Student: The target is the C-terminal GST domain of rat hematopoietic prostaglandin D synthase: TELEQCQVDAVVDTLDDFMSLFPWAEENQDLKERTFNDLLTRQAPHLLKDLDTYLGDKEWFIGNYVTWADFYWDICSTTLLVLKPDLLGIYPRLVSLRNKVQAIPAISAWILKRPQTKL

The starting antibody Fv, with heavy (HC) and light (LC) chains each numbered sequentially, is: VH: EVQLVQSGAEVKKPGSSVKVSCKASGGTSRYPAISWVRQAPGQGLEWMGGIIIVFGFTNYAQKFQGRVTITADESTSTAYMELSSLRSEDTAVYYCARSEIPFFRIIDSWGQGTLVTVSS VL: NFMLTQPHSVSESPGKTVTISCTRSSGSKRKLLFYWYQQRPGSAPTTVIYRYSGRPSGVPDRFSGSIDSSSNSASLTISGLKTEDEADYYCQSRKRIFSPLVFGGGTKLTVL

Modelled complex:
């Protein structure tokens, strides 16, 4: 529905806004490391709390079926966990959502084949 | 570092279809996305659509909705763009371009282009 | 839905500086993500600026990008102009990460 599409867009935008804060192209390594650390330790918990609250006990972020919001959560969180492996330690529902997305057969097959990257 | 090699030029009759391929090699990407962009003679760049390969998610420009189909074959690292019901106005160079998600990395390479000429 | 407006052409002398503007037609609270492409005659486009200011490897540092949130616009600046900079330049933006791409109409840069 239009309401569900707006809700999907809102979750995707929230994730995208946070990921856009990272200075991926920053050449000054000291500034880059300090900014990454601040984002991961000070700002990410606010995002994760909001997402966890929004998910609640639901199976997916929006509706009773997987949407782009769930896929984008998996994409973004995979990158964030490379940067901070213990990031989701107190968010089992968000981890469970990742596992459900990754268990989709086409995605599971891709995860086995995809190149390993530093970021 | 990523190289995109497209299929060769084609001459088509009005009403037929064309399928252009785009094979990627090199580079590293967890979530590659391919865009298709065309350029009519003397004109600017026009986005047609794109695909996020692992998810099969496609998005098409409204102008081409219903005539364009974008697919990918993960096993061969090849994306395809098929344009149906061709008209003379579809004569253009068709480019594929690859980007990486979610890092908001740029299109890190463009294909060499495929000239499609639609004439009777 | 929005449009990107670029000047149709610009010209400047070798060694000088030129700025090409790209103005988005509608305001948005979304962060501005602008990309710039160079296309020399007979060639495929190449990326010269990503995310408003990032520069791919191999692009000279005399190419720079900036944004102006108050005017909802981006600029490509080329200093120390060389004759090989003569090309068409396109800006591109999108509303959301997976929204349709929108290209500007292109700007022909002539180096006189």
């Amino acid at each position: 529905t239009e309401l569900e599409q707006c809700q999907v867009d809102a979750v995707v935008d929230t994730l995208d806004d946070f990921m856009s804060l990272f200075p991926w192209a920053e050449e000054n390594q000291d500034l880059k490391e300090r900014t990454f650390n601040d984002l991961l330790t000070r700002q990410a918990p606010h995002l994760l709390k909001d997402l966890d609250t929004y998910l609640g006990d639901k199976e997916w972020f929006i509706g009773n079926y997987v949407t782009w919001a769930d896929f984008y959560w998996d994409i973004c969180s995979t990158t964030l966990l490379v940067l901070k492996p213990d990031l989701l330690g107190i968010y089992p529902r968000l981890v469970s959502l990742r596992n459900k997305v990754q268990a989709i057969p086409a995605i599971s097959a891709w995860i086995l084949k995809r190149p390993q990257t530093k970021l | 570092e990523v190289q995109l090699v497209q299929s060769g030029a084609e001459v088509k009759k009005p009403g037929s279809s064309v399928k252009v391929s785009c094979k990627a090699s090199g580079g590293t990407s967890r979530y590659p996305a391919i865009s298709w962009v065309r350029q009519a003679p003397g004109q600017g760049l026009e986005w047609m659509g794109g695909i996020i390969i692992v998810f099969g998610f496609t998005n098409y420009a409204q102008k081409f909705q219903g005539r364009v189909t974008i697919t990918a074959d993960e096993s061969t690292s090849t994306a395809y763009m098929e344009l149906s019901s061709l008209r003379s106005e579809d004569t253009a160079v068709y480019y594929c371009a690859r980007s990486e998600i979610p890092f908001f990395r740029i299109i890190d390479s463009w294909g060499q282009g495929t000239l499609v000429t639609v004439s009777s | 839905n929005f449009m990107l407006t670029q000047p149709h052409s610009v010209s400047e002398s070798p060694g000088k500086t030129v700025t090409i503007s790209c103005t988005r037609s509608s305001g948005s609270k979304r962060k501005l993500l602008f990309y710039w492409y160079q296309q020399r005659p007979g060639s495929a486009p190449t990326t010269v600026i990503y995310r408003y200011s990032g520069r791919p490897s191999g692009v000279p540092d005399r190419f720079s990008g900036s944004i102006d949130s108050s005017s909802n616009s981006a600029s490509l600046t080329i200093s120390g102009l060389k004759t090989e900079d003569e090309a068409d330049y396109y800006c591109q933006s999108r509303k959301r990460i997976f929204s349709p791409l929108v290209f500007g109409g292109g700007t022909k840069l002539t180096v006189l």

Tutor: All the structures and outcomes we discuss are computed, and none is measured experimentally.

Student: The first round combines HC Phe57Tyr, Ile101Trp and Phe104Asn with LC Lys31Arg. What do the old residues touch, and what happens?

Tutor: HC Phe57 rests on target Trp68 and Phe71, HC Ile101 grazes Tyr72 and Ile75, HC Phe104 meets Met19, and LC Lys31 hydrogen-bonds to the Ser20 backbone. Computed binding is about unchanged, so the start remains the template, our best design so far. LC Arg31 pairs with target Asp13, Asp16 and Asp17, and HC Trp101 bonds to Thr79, but losing the Phe71 and Met19 contacts at HC 57 and 104 may offset this.

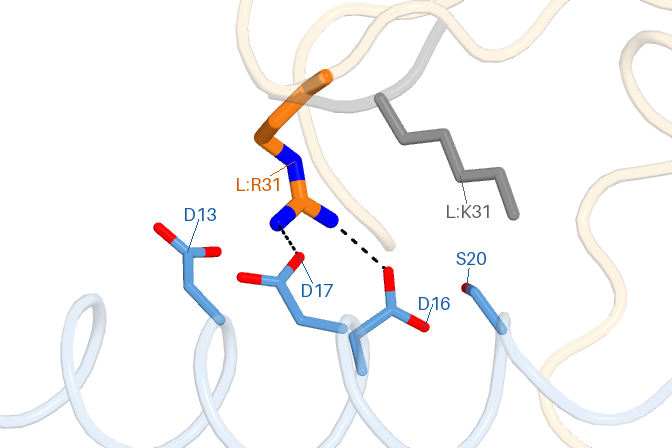
LC Lys31Arg, with the old side chain gray, the new one orange, and target Asp13, Asp16, Asp17 and Ser20 blue. The close-ups each come from a single predicted structure, whose polar contacts are dashed; some don't hold up in repeat predictions, and the text doesn't count them.

Student: LC Arg30 forms salt bridges with those same aspartates. What does Arg30Ser do?

Tutor: Predicted binding stays level. Serine makes no lasting contact, but the binder shifts, bringing HC Phe103 against target Asp16 and LC Lys31 against Asp13, which perhaps compensates.

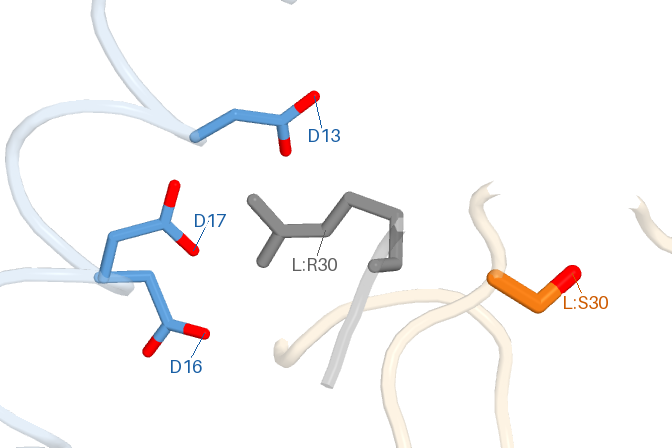
LC Arg30Ser beside target Asp13, Asp16 and Asp17.

Student: And HC Phe104Arg, replacing the ring on target Met19?

Tutor: Again computed binding hardly moves, and the template stands. Arginine lies against target Trp24, while a shift makes HC Arg30 swap its bonds to Trp110 and Thr117 for one to Gln102, apparently an even trade.

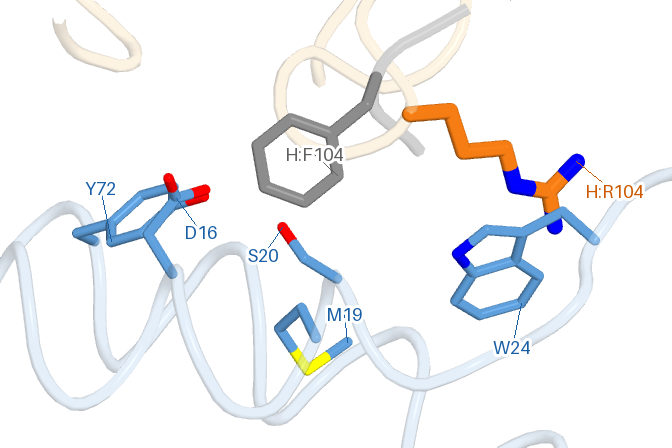
HC Phe104Arg near target Met19 and Trp24.

Student: Next, HC Phe104His comes with Phe103Ile, whose old ring has no stable target partner. How do they fare?

Tutor: This design is predicted to bind more tightly and becomes the template. HC Ile103 reaches target Trp24 and Thr79, and HC Pro102 adds Met19, Tyr72 and Cys76, while His104 has no regular contact. The loop probably seats better on this largely nonpolar surface, though neither edit can be credited alone.

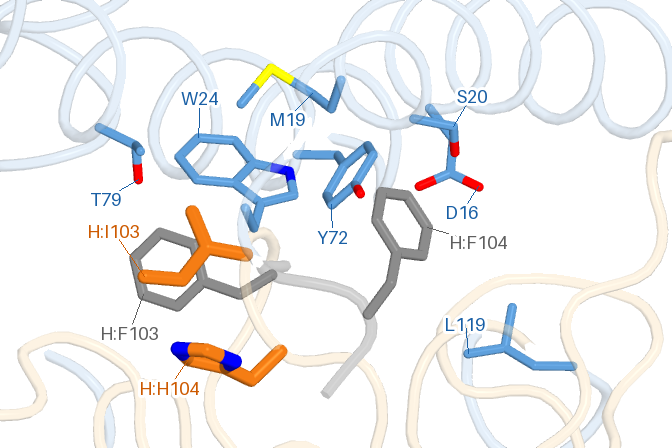
HC Phe103Ile and Phe104His with target Met19, Trp24 and Thr79.

Student: What about HC Phe55Tyr and Arg105Lys together with LC Leu33Phe and Ile97Pro?

Tutor: Beforehand, HC Phe55 touches target Phe71 and Ile75, HC Arg105 bonds with Asp16 and Ser20, LC Leu33 skims Ser20, and LC Ile97 meets Asp16 and Tyr72. Computed binding goes up, and all four carry forward. HC Tyr55 keeps its packing, reaches target Ile107, and hydrogen-bonds to Asp74 and the Phe71 backbone. HC Lys105 retains the Asp16 salt bridge, LC Phe33 settles on Ser20, and LC Pro97 adds Val12. A hydroxyl finding partners beside a greasy patch plausibly helps, but its share isn't isolated.

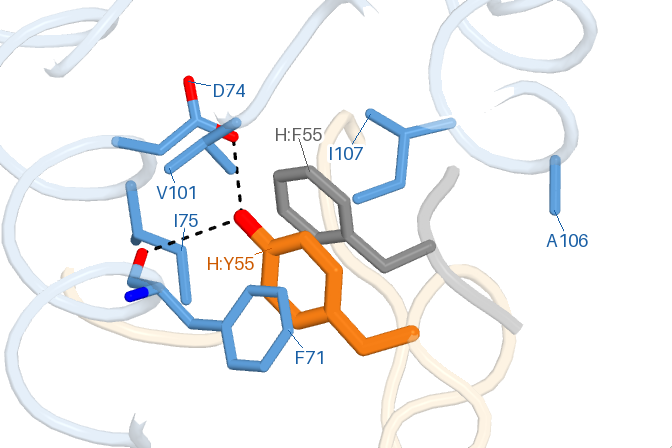
HC Phe55Tyr among target Phe71, Asp74, Ile75 and Ile107.

Student: HC Ser99 doesn't engage the target. Does Ser99Asp matter?

Tutor: Predicted binding is much the same, so the edit is dropped. The aspartate finds no target partner either, and nearby HC Ile103 gains contacts as Ile101 loses some.

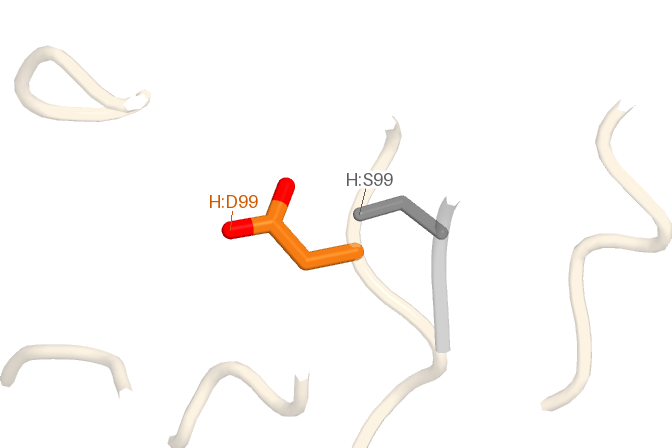
HC Ser99Asp, with no target residue close enough to draw.

Student: HC Arg30 hydrogen-bonds with target Trp110 and Thr117 and lies against Arg114, a like charge. What follows from Arg30Leu?

Tutor: The design is predicted to bind more weakly, so arginine stays. Leucine holds none of those contacts, the binder moves, and HC Tyr31 loses its bond to target Asp74. Arginine may help position this loop despite the charge repulsion.

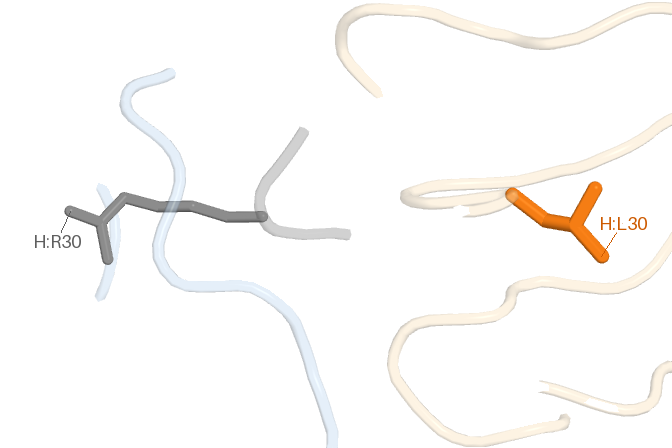
HC Arg30Leu, with the old binder overlaid on the new pose and no target residue close enough to draw.

Student: LC Arg30Ser returns on this template, again replacing the partner of target Asp13, Asp16 and Asp17. What happens?

Tutor: Computed binding holds steady, and the template keeps arginine. Serine loses the bridges, but LC Lys31 picks up target Asp17, suggesting that neighbouring positive charges can cover for one another.

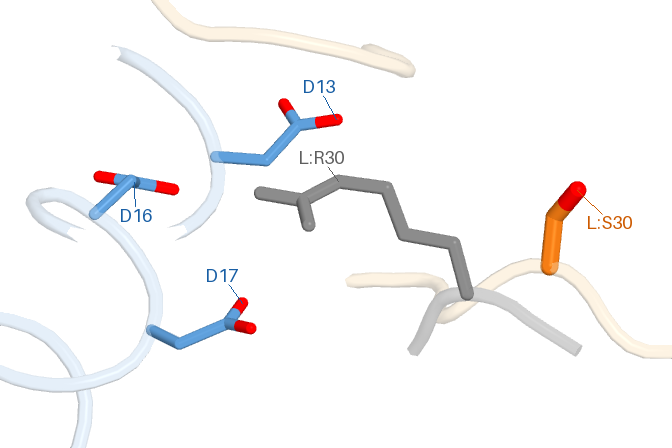
LC Arg30Ser facing target Asp13, Asp16 and Asp17.

Student: How about HC Ala33Val, where alanine has no persistent target contact?

Tutor: Computed binding goes up slightly, and valine joins the template. It doesn't engage the target either, though HC Pro102 regains target Met19 amid other gains and losses. Any benefit is presumably indirect.

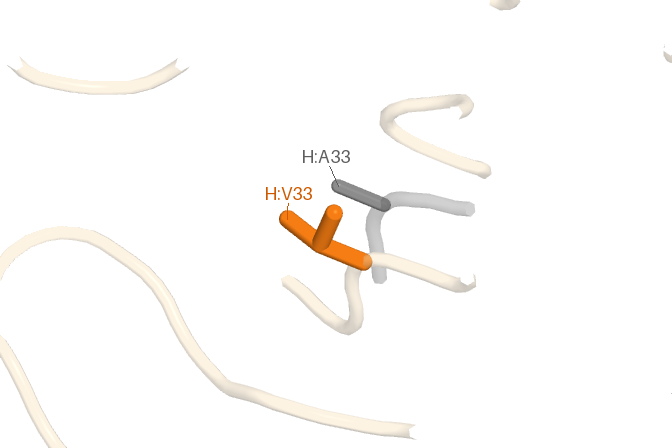
HC Ala33Val, with no target residue within drawing range.

Student: HC Thr28 now lacks a regular target partner. What does Thr28Ser bring?

Tutor: No real change in predicted binding, so it isn't kept. Serine touches target Pro115, which seemingly adds little.

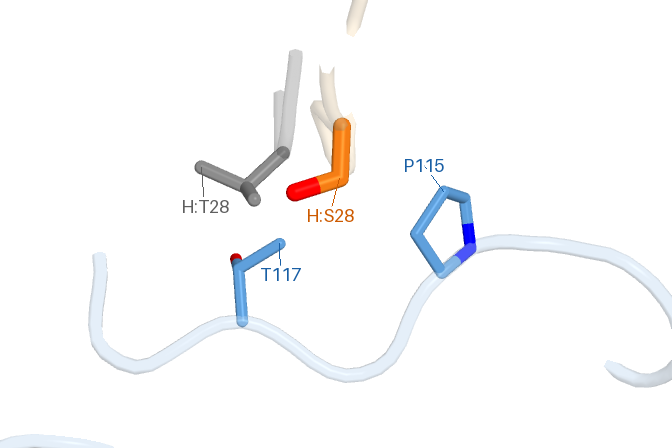
HC Thr28Ser beside target Pro115 and Thr117.

Student: HC Ile101 touches target Ile75, and LC Pro97 touches Val12, Asp16 and Tyr72. What of HC Ile101Leu with LC Pro97Ile?

Tutor: The pair is predicted to bind about as well as the template, which stays. Leucine keeps target Ile75, and isoleucine exchanges Val12 for Trp68, so these nonpolar alternatives look comparable.

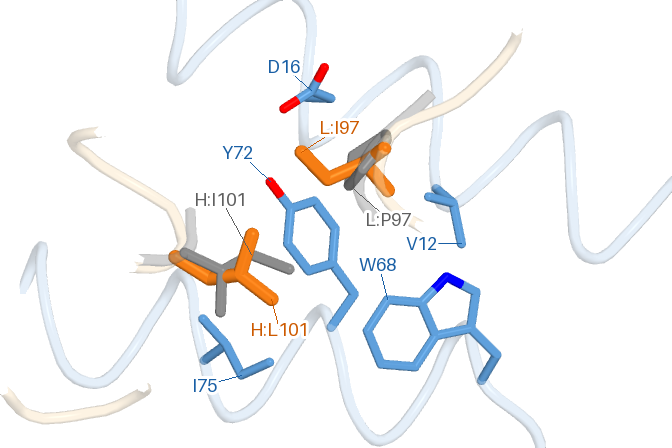
HC Ile101Leu and LC Pro97Ile with target Val12, Asp16, Trp68, Tyr72 and Ile75.

Student: HC Phe57 sits against target Trp68 and Phe71. How does Phe57Ile do?

Tutor: Computed binding is essentially unaltered, and phenylalanine remains. Isoleucine touches both target rings, so an aromatic side chain seems unnecessary here.

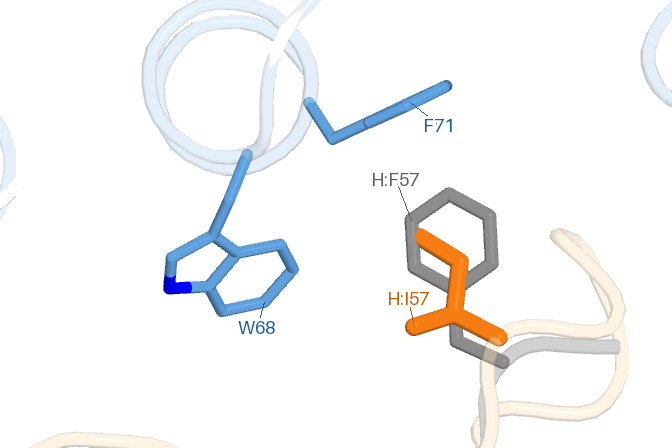
HC Phe57Ile against target Trp68 and Phe71.

Student: And HC Phe57Met, starting from the same contacts?

Tutor: That is predicted to bind more tightly and becomes the template. Methionine meets the same rings, while HC Ile53 gains target Trp110 and HC Ile103 gains Leu119. Its flexible, unbranched chain may fit better than either a rigid ring or branched isoleucine.

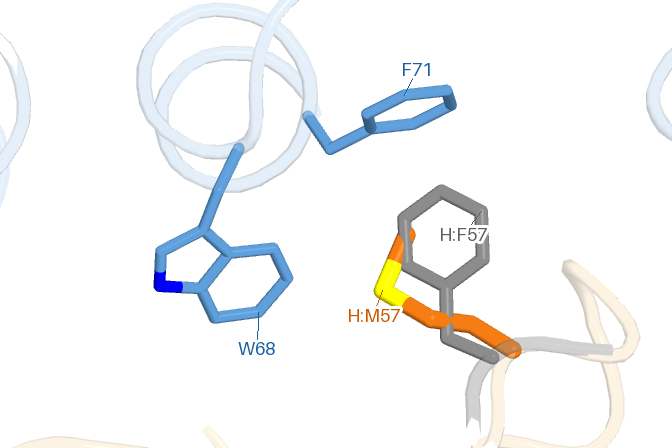
HC Phe57Met against target Trp68 and Phe71.

Student: The next round combines HC Thr28Ile, Val33Ile, Met57Ile and His104Gly. What changes?

Tutor: In the template, HC Thr28 touches target Pro115 and Thr117, HC Val33 has no partner, HC Met57 meets Trp68 and Phe71, and HC His104 now hydrogen-bonds to Asp16. Computed binding goes down, and the set is discarded. The isoleucines change no partners, but glycine loses the Asp16 bond, and HC Tyr31 lets go of target Asp74 and Thr78. Giving up methionine or loosening the loop with glycine could each contribute.

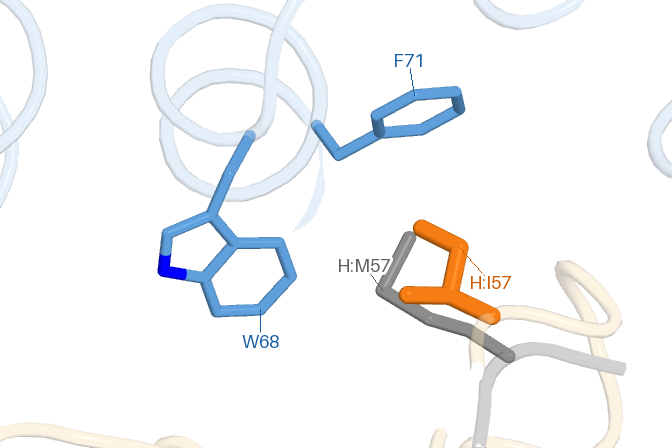
HC Met57Ile beside target Trp68 and Phe71.

Student: HC Ile103 contacts target Trp24 and Leu119. What about Ile103Pro?

Tutor: Computed binding probably goes down, so isoleucine stays. Proline touches target Trp24 and Thr79, but HC Pro102 loses Ile75. Consecutive prolines may constrain the loop unfavourably.

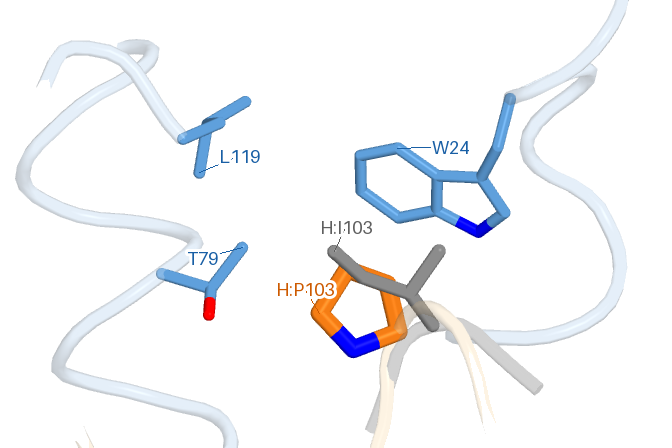
HC Ile103Pro with target Trp24, Thr79 and Leu119.

Student: What comes of HC Ile52Val, Tyr55Phe and His104Val plus LC Pro97Phe?

Tutor: HC Ile52 starts on target Trp68, HC Tyr55 bonds to Phe71 and Asp74, HC His104 bonds to Asp16, and LC Pro97 meets Val12, Asp16 and Tyr72. Predicted binding is similar, leaving the template in place. HC Val52 keeps Trp68, while the hydrogen bonds from HC 55 and 104 disappear. In possible compensation, HC Val104 reaches target Trp24, and LC Phe97 covers Trp68, Tyr72 and Ile75 while its backbone bonds to Asp16.

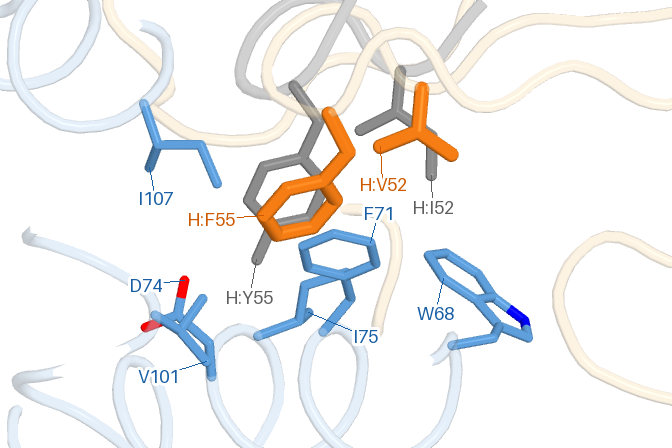
HC Tyr55Phe and Ile52Val near target Trp68, Phe71, Asp74 and Ile75.

Student: LC Tyr52Asn, Gly54Ser, Pro56Ala and Lys95Glu all replace residues without lasting target contacts. What is the result?

Tutor: The design is predicted to bind more tightly, and all four are kept. Only LC Ser54 even brushes the target, at Ala25. The binder shifts, HC Thr58 bonds to target Gln116, and HC Arg30 leaves Arg114. Repositioning may help, but the edited residues' contacts don't explain the gain.

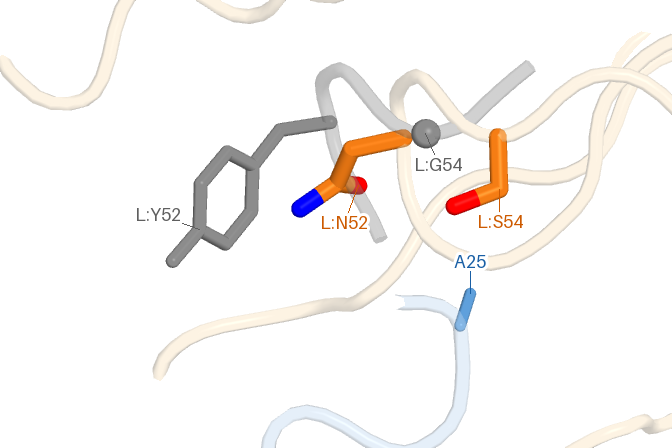
LC Gly54Ser and Tyr52Asn near target Ala25.

Student: Which design is best overall?

Tutor: This last template, predicted to bind far more tightly than the start, with a confidently modelled interface. It carries HC Ala33Val, Phe55Tyr, Phe57Met, Phe103Ile, Phe104His and Arg105Lys, plus LC Leu33Phe, Tyr52Asn, Gly54Ser, Pro56Ala, Lys95Glu and Ile97Pro.

Its sequence is: VH: EVQLVQSGAEVKKPGSSVKVSCKASGGTSRYPVISWVRQAPGQGLEWMGGIIIVYGMTNYAQKFQGRVTITADESTSTAYMELSSLRSEDTAVYYCARSEIPIHKIIDSWGQGTLVTVSS VL: NFMLTQPHSVSESPGKTVTISCTRSSGSKRKLFFYWYQQRPGSAPTTVIYRNSSRASGVPDRFSGSIDSSSNSASLTISGLKTEDEADYYCQSRERPFSPLVFGGGTKLTVL

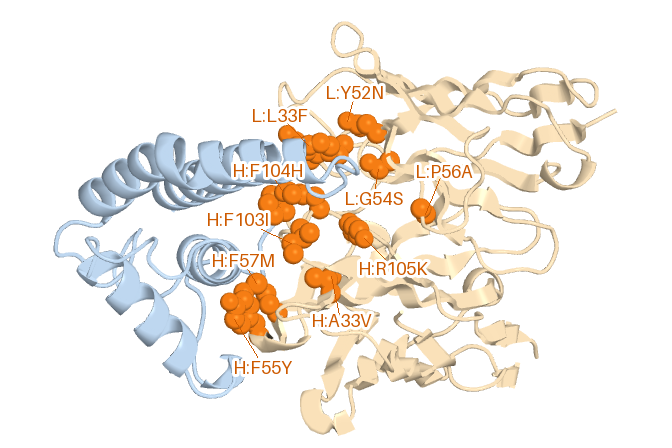
The whole final complex, with the target pale blue, the binder pale orange, and side chains that differ from the start as orange spheres.

Student: So what does this target want from a binder?

Tutor: The predictions favor nonpolar cover over target Trp68, Phe71, Tyr72 and Ile75, supplied by HC Ile52, Tyr55, Met57, Ile101 and Pro102 and LC Pro97 and Phe98, with HC Ile103 on target Trp24. The clearest preference is methionine at HC 57. Tyrosines at HC 31 and 55 combine packing with hydrogen bonds to target Asp74, although phenylalanine at 55 is tolerated alongside other edits.

Target Asp13, Asp16 and Asp17 suit positive side chains such as LC Arg30 and Arg96, though LC Arg30 alone is dispensable in the templates tested.

The predictions disfavor leucine at HC 30, probably proline at HC 103, and the combination of isoleucines at HC 28, 33 and 57 with glycine at 104. Because computed binding also rises with edits that scarcely meet the target, they favor attending to how the whole binder sits as well as to individual contacts.